Designing a minibinder against peptide-methionine (R)-S-oxide reductase

The target is peptide-methionine (R)-S-oxide reductase from Eumetazoa.

Target sequence: MWPAFSKVSRLFTWVTLPFCLFSFLSVQVSASVQLQEGTCKQLGNCKMSFDKEELKKRLTPIQYEVTQEKGTEKPFTGELNDEMREGMYKCVVCGAQLFKSETKFDAGCGWPSFYDQVDEAAVTMTEDNSYGMVRTETTCAKCGAHLGHVFDDGPKPTGQRYCINSASLKFDPKSSKKGEEPKSEL

Starting binder: QKEERKKRKEKEMKKQLRELKKLYRKYKKSGGKDEETEEEIEELEAVGEEAFPHNMMKEFEKVRDEVENE

The two are predicted to dock like this:
């Protein structure tokens, strides 16, 4: 069950409660945006963690800055912004599957945008109060890498826009033969 | 409800543009030499473009032009 009842459901639910037989029970219609108390790094319960020096060795400076220091790549500079092939977008740090190409859309912003995560447990969502704004940060649920933010101005069916740094992702194309390694360095 | 949410987003966007205008003025006053202010500008521009897609580039240009013509 979700953590203790809070105002989170009011912030991110756009649906009325279903009222069939369950009108006598409070049936929470959970949007896919559910705020957590903290990232897995903040809570100390990440399923995978990595040595800082190992990450600096294998991640580029921008990948490290984004995923480990909550940086944001400059808009329109990420190689995956214009990526149109079918495939899977994975966490560049731990390889967890995060977004499918089928949910990618052109949001008119300078970053890859998705209207849904690969499953309900792929990303963790936390409140971000930086820069005088209230945003919802998305992090990899497995390792805590910073990915970007999610907004409620996205398209149907979800109404969500996951605005994600290219530098937090590694693309695994489906169009290559099964079992071949993707060329995602660009 | 939808109309109220749109008004709140528009109000927040205007707030971000006002803060950015202050930074542009500060940067201009330094003769374009204040690297800390330049970094703050870049960060705030990125935040705005992320949060308000489609039209923020035009809004940034408009605000920069206003400051330049002061």
């Amino acid at each position: 069950m979700w953590p203790a009842f809070s105002k989170v459901s009011r912030l991110f639910t756009w649906v009325t409660l279903p009222f069939c037989l369950f009108s006598f029970l409070s049936v929470q219609v959970s949007a896919s945006v559910q705020l957590q108390e903290g990232t897995c790094k903040q809570l100390g319960n990440c399923k995978m963690s990595f040595d800082k020096e190992e990450l600096k060795k294998r991640l580029t400076p921008i990948q490290y800055e984004v995923t480990q220091e909550k940086g944001t790549e400059k808009p329109f500079t990420g190689e995956l912004n214009d990526e149109m092939r079918e495939g899977m977008y994975k966490c560049v740090v731990c390889g967890a599957q995060l977004f499918k190409s089928e949910t990618k859309f052109d949001a008119g912003c300078g970053w890859p945008s998705f209207y849904d995560q690969v499953d309900e447990a792929a990303v963790t969502m936390t409140e971000d109060n930086s820069y005088g704004m209230v945003r919802t940060e998305t992090t990899c649920a497995k390792c805590g890498a910073h990915l970007g933010h999610v907004f409620d101005d996205g398209p149907k069916p979800t109404g969500q826009r996951y605005c994600i740094n290219s530098a937090s992702l590694k693309f695994d194309p489906k169009s290559s033969k099964k079992g071949e390694e993707p060329k995602s360095e660009l | 409800q939808k109309e109220e949410r749109k008004k709140r987003k528009e109000k927040e966007m205007k707030k971000q543009l006002r803060e950015l205008k202050k930074l542009y003025r500060k940067y201009k006053k330094s003769g374009g030499k204040d690297e800390e202010t330049e970094e703050e500008i870049e960060e705030l521009e990125a935040v705005g473009e992320e949060a308000f897609p489609h039209n923020m580039m035009k809004e940034f240009e408009k605000v920069r032009d206003e400051v330049e013509n002061e």

All structures and binding outcomes here come from computer predictions rather than measurements.

1. Hypothetically, would R5N+P53V make the starting binder worse or better at binding the target? Result: Far worse, by prediction. Originally, R5 in helix 1 forms a salt bridge with target D152, and loop residue P53 rests against target C109 and R161. The mutant cannot be placed reliably on the target, so its contacts offer no explanation. The starting design stays.

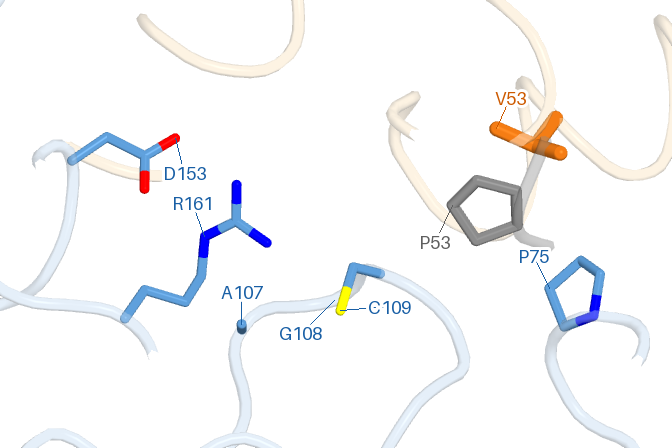
P53V near target C109 and R161, with the old side chain gray, the new one orange and target residues blue. Only one of the repeated predictions is pictured each time, with dashes for its possible hydrogen bonds; only those that persist from model to model count as bonds in the text.

2. Is predicted binding preserved, improved or reduced following Q16K+E43R+E50Q? Result: Reduced. K16 in helix 1 keeps the glutamine's contacts, but R43 in helix 2 loses a hydrogen bond to target Y131. Further along, Q50 trades a salt bridge with target R135 for a hydrogen bond and loses touch with target H149. The missing negative charge may matter, though this mutant does not isolate it. None is kept.

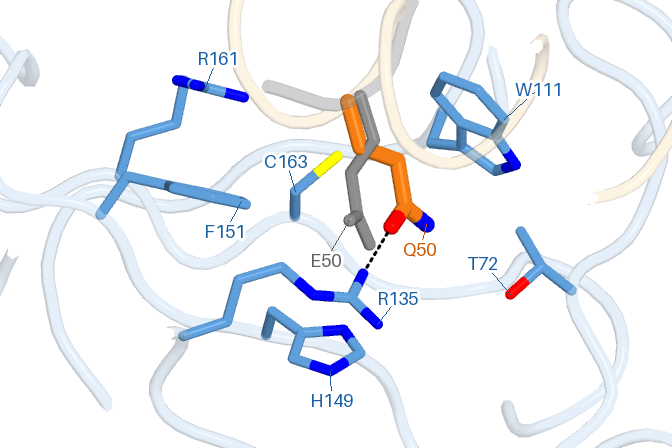
E50Q among target W111, R135, H149 and F151.

3. Is E43F+V47D expected to harm or help the complex? Result: Very harmful. Both original helix 2 residues lie against target Y131, and V47 also meets target R135. The mutant has no dependable bound structure, so we can only suspect that aspartate is costly to bury where valine sat. Both replacements are dropped.

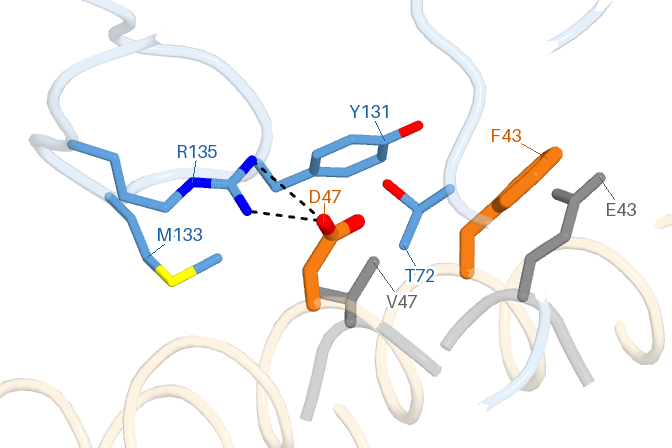
E43F+V47D beside target Y131, M133 and R135.

4. Would K15L+E50Y+A51T make predicted binding worse or better? Result: Worse. Position 15 in helix 1 contributes little contact either way. In helix 2, Y50 gains hydrogen bonds to the backbone of target H149 and C163, and T51 gains one to target R135. However, the salt bridge to R135 disappears, and binder A46 and V47 lose some packing. The added bonds apparently cannot compensate, and the starting design remains.

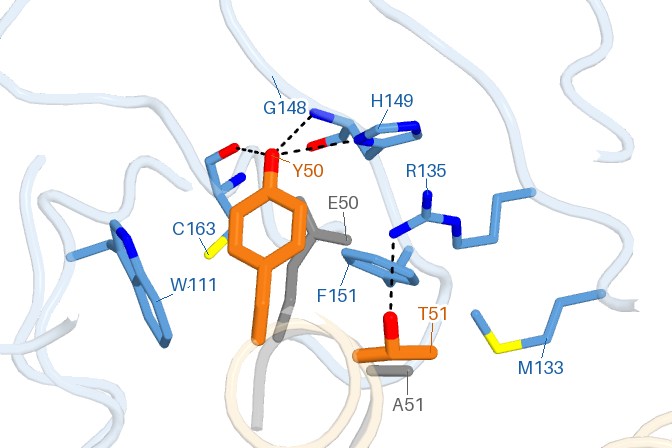
E50Y+A51T with target W111, R135, H149 and C163.

5. Following E19M+E39K, is modelled binding preserved, improved or reduced? Result: Improved. E19 in helix 1 has no lasting target contact, whereas methionine settles against target G132, where the lack of a side chain may leave room for it. Position 39 in helix 2 has no stable partner before or after, but its charge reversal could still contribute. Both replacements enter the best design so far.

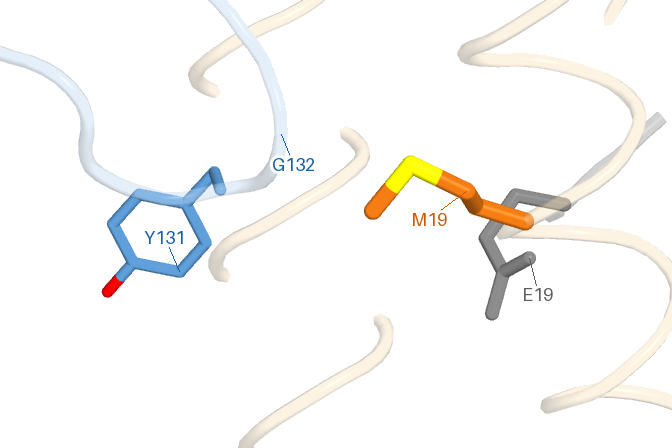
E19M beside target Y131 and G132.

6. Is V47I+P53R harmful or helpful to the predicted complex? Result: Harmful. I47 in helix 2 loses valine's contact with target M133. In the loop, R53 gains a salt bridge with target D153, but leaves target C109 and brings its positive charge close to target R161. Repulsion and lost packing are plausible costs. Neither replacement is kept.

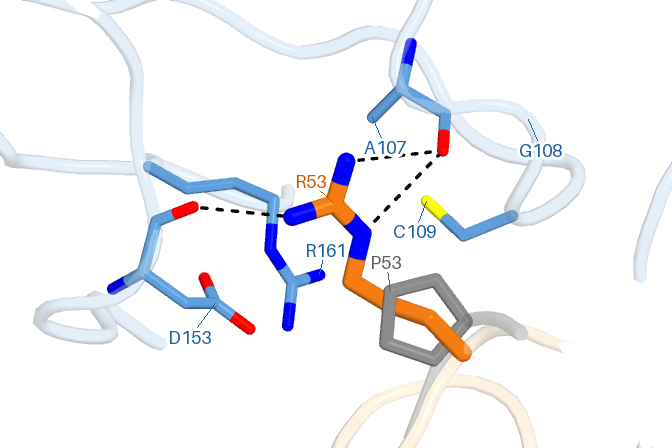
P53R near target C109, D153 and R161.

7. Hypothetically, would V47I+P53G make this binder worse or better? Result: Worse, as computed. This time I47 retains all of valine's partners, while G53 gives up proline's packing against target C109 and R161. Binder K9 and E43 also lose contacts. Glycine may loosen a loop that proline holds in shape, although I47 could share the blame. The pair is discarded.

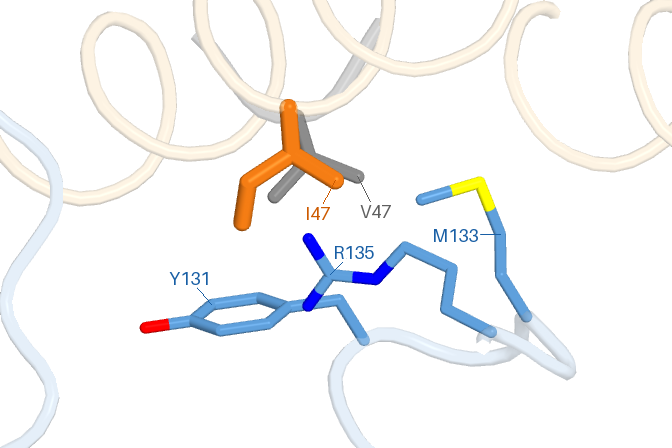
V47I with target Y131, M133 and R135.

8. Does E49I preserve, improve or reduce predicted binding? Result: Improved. Glutamate at this helix 2 position leans on target W111, and isoleucine keeps that contact while also reaching target C109. A branched hydrocarbon probably suits these largely nonpolar neighbours better than a carboxylate does. Made alone, this replacement earns the credit and joins the best design so far.

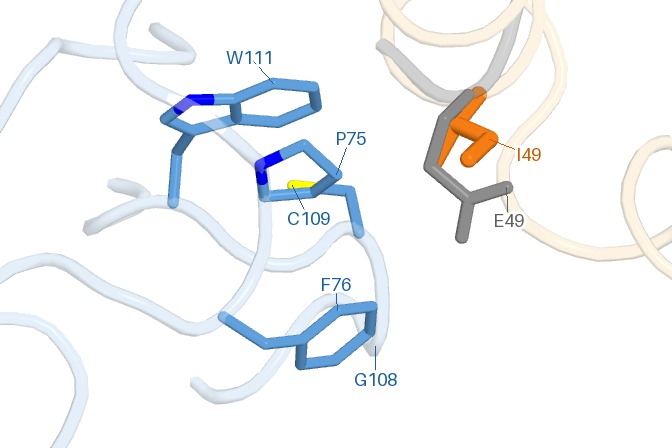
E49I beside target C109 and W111.

9. Should we expect R8V+Q16Y+P53Y to harm or help the complex? Result: Harmful. In helix 1, position 8 has no regular partner either way, while Y16 loses glutamine's hydrogen bond to the backbone of target Y131. Loop residue Y53 reaches target A107 and D153 but leaves C109. Binder K9 and K15 lose polar contacts too, so the cost may be spread around. None is carried forward.

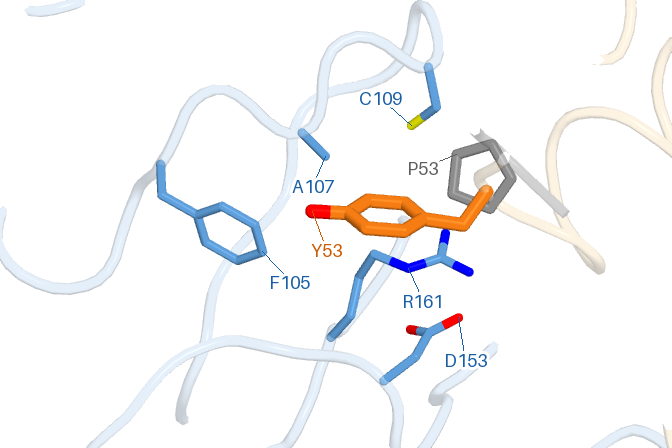
P53Y among target A107, C109, D153 and R161.

10. Would K15M make modelled binding worse or better? Result: Neither better nor worse. Lysine in helix 1 touches target G132 and donates a hydrogen bond to its backbone. Methionine keeps only the packing, while binder E12 gains contact with target M133. The bond seems either dispensable or compensated for, and K15 stays.

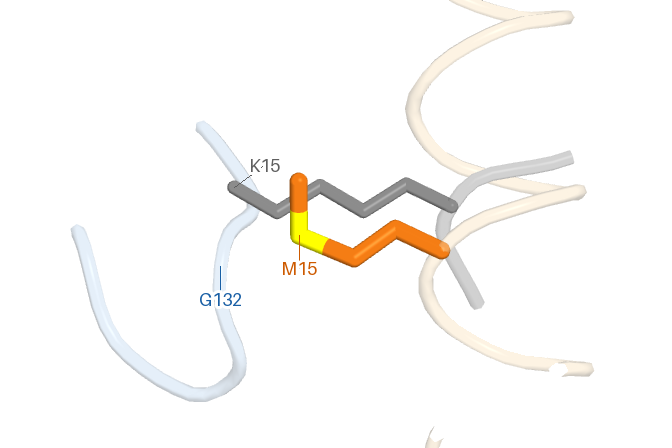
K15M next to target G132.

11. Is predicted binding preserved, improved or reduced following A51L+P53T? Result: Reduced. L51, at the end of helix 2, adds contact with target R135, but T53 only grazes proline's former partners. The binder shifts, and its K9, Q16 and F52 lose interactions with target D152, Y131 and M133, respectively. Extra bulk, a looser loop or both could be responsible. Both replacements are dropped.

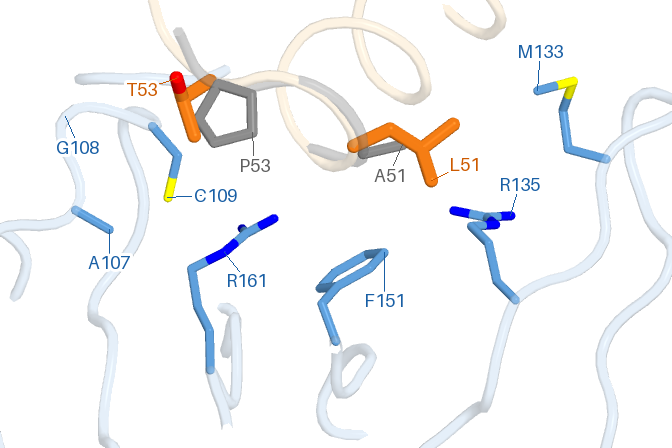
A51L+P53T with target C109, M133, F151 and R161.

12. Is E36K+A46Y+F60I harmful or helpful to the modelled complex? Result: Helpful. A46 in helix 2 reaches only target W111, whereas tyrosine also spreads across target T72, E73, K74 and P75. Positions 36 in helix 2 and 60 in helix 3 make no sustained target contact in either form. The ring's broader coverage is the likeliest explanation, though it is not tested alone. All three enter the best design so far.

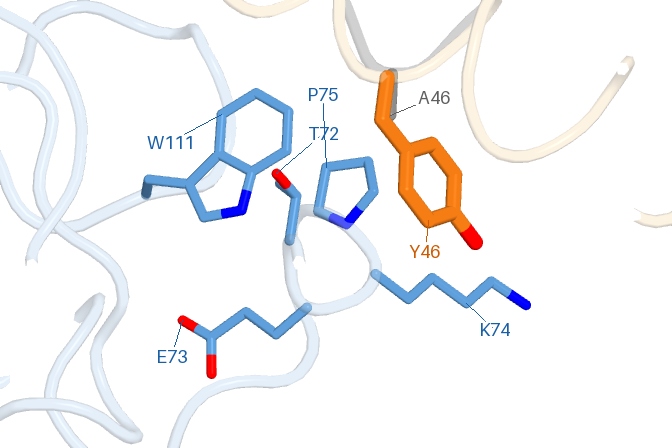
A46Y alongside target T72, E73, K74, P75 and W111.

13. Hypothetically, would R5Y+M57R make binding worse or better? Result: About the same, by prediction. Y5 in helix 1 exchanges the salt bridge with target D152 for a hydrogen bond and packing, and binder K9 loses its own bridge there. In helix 3, R57 keeps contact with target F76 and adds a hydrogen bond to the backbone of target G108. Gains and losses may cancel, and neither replacement is adopted.

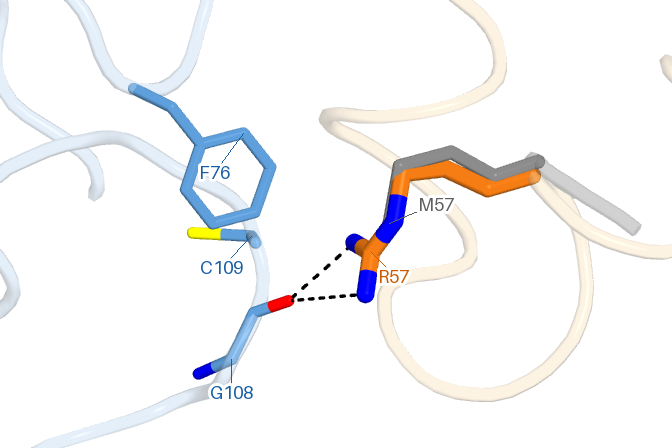
M57R near target F76 and G108.

14. Following K9H+E50L, is computed binding preserved, improved or reduced? Result: Greatly reduced. H9 in helix 1 only brushes target D152, where lysine forms a salt bridge. L50 in helix 2 still fits against target W111, F151 and C163, but cannot make glutamate's salt bridge with target R135 or hydrogen bond to target H149. Packing alone seems insufficient here, although H9 may add to the damage. Both are rejected.

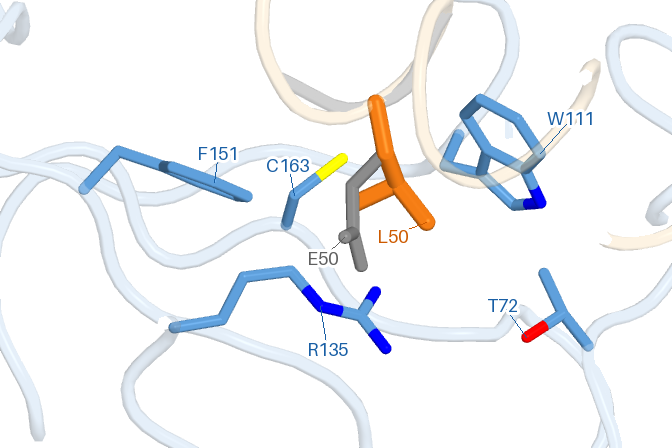
E50L among target W111, R135, F151 and C163, with the old binder overlaid on the new pose.

15. Is E12R harmful or helpful to the predicted complex? Result: Neither; roughly neutral. E12 in helix 1 has no consistent partner, and arginine merely skims target V134. Binder K9 moves its salt bridge from target D152 to D153. This peripheral position appears to tolerate either charge, and E12 stays.

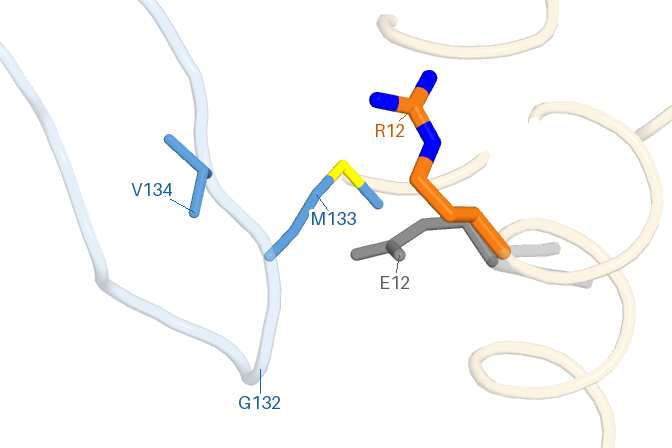
E12R near target G132, M133 and V134.

The best design overall is mutant 12, which carries E19M+E36K+E39K+A46Y+E49I+F60I. It is predicted to bind far better than the starting design, with a confidently modelled interface.

Final binder: QKEERKKRKEKEMKKQLRMLKKLYRKYKKSGGKDEKTEKEIEELEYVGIEAFPHNMMKEIEKVRDEVENE

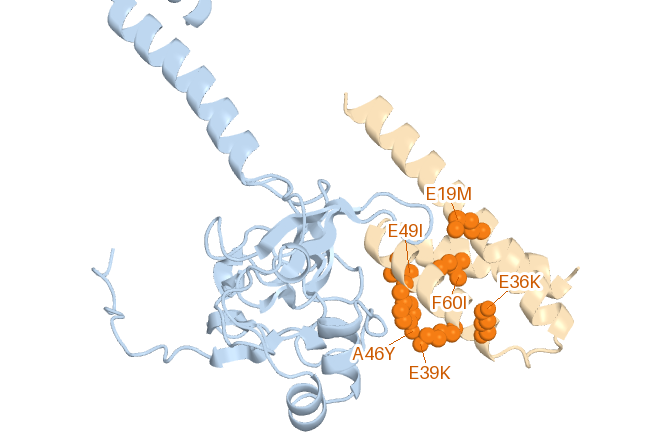
The final complex, with the target pale blue, the binder pale orange and side chains that differ from the start as orange spheres.

So what does this target want from a binder? The predictions favor a helix 2 that surrounds an acidic residue with close packing. Binder E50 pairs with target R135 and H149, and every mutant replacing it fares worse, though each carries other changes. Around it, the favored side chains are a broad aromatic at 46 for target T72 through P75, a hydrophobic one at 49 for target W111, and compact nonpolar ones at 47 and 51 for target M133.

Further out, the predictions favor hydrogen bonding from binder Q16 and E43 to target Y131, and possibly methionine at 19, although its contact is not prominent in the final complex. Basic residues at 5 and 9 suit target D152, but their salt bridges can be traded for other contacts. Proline is the safest choice at 53, since every alternative, always tried with other replacements, does worse. The changes to avoid, on these predictions, are removing the charge at 50, replacing that proline and, more tentatively, adding charge at 47 or bulk at 51.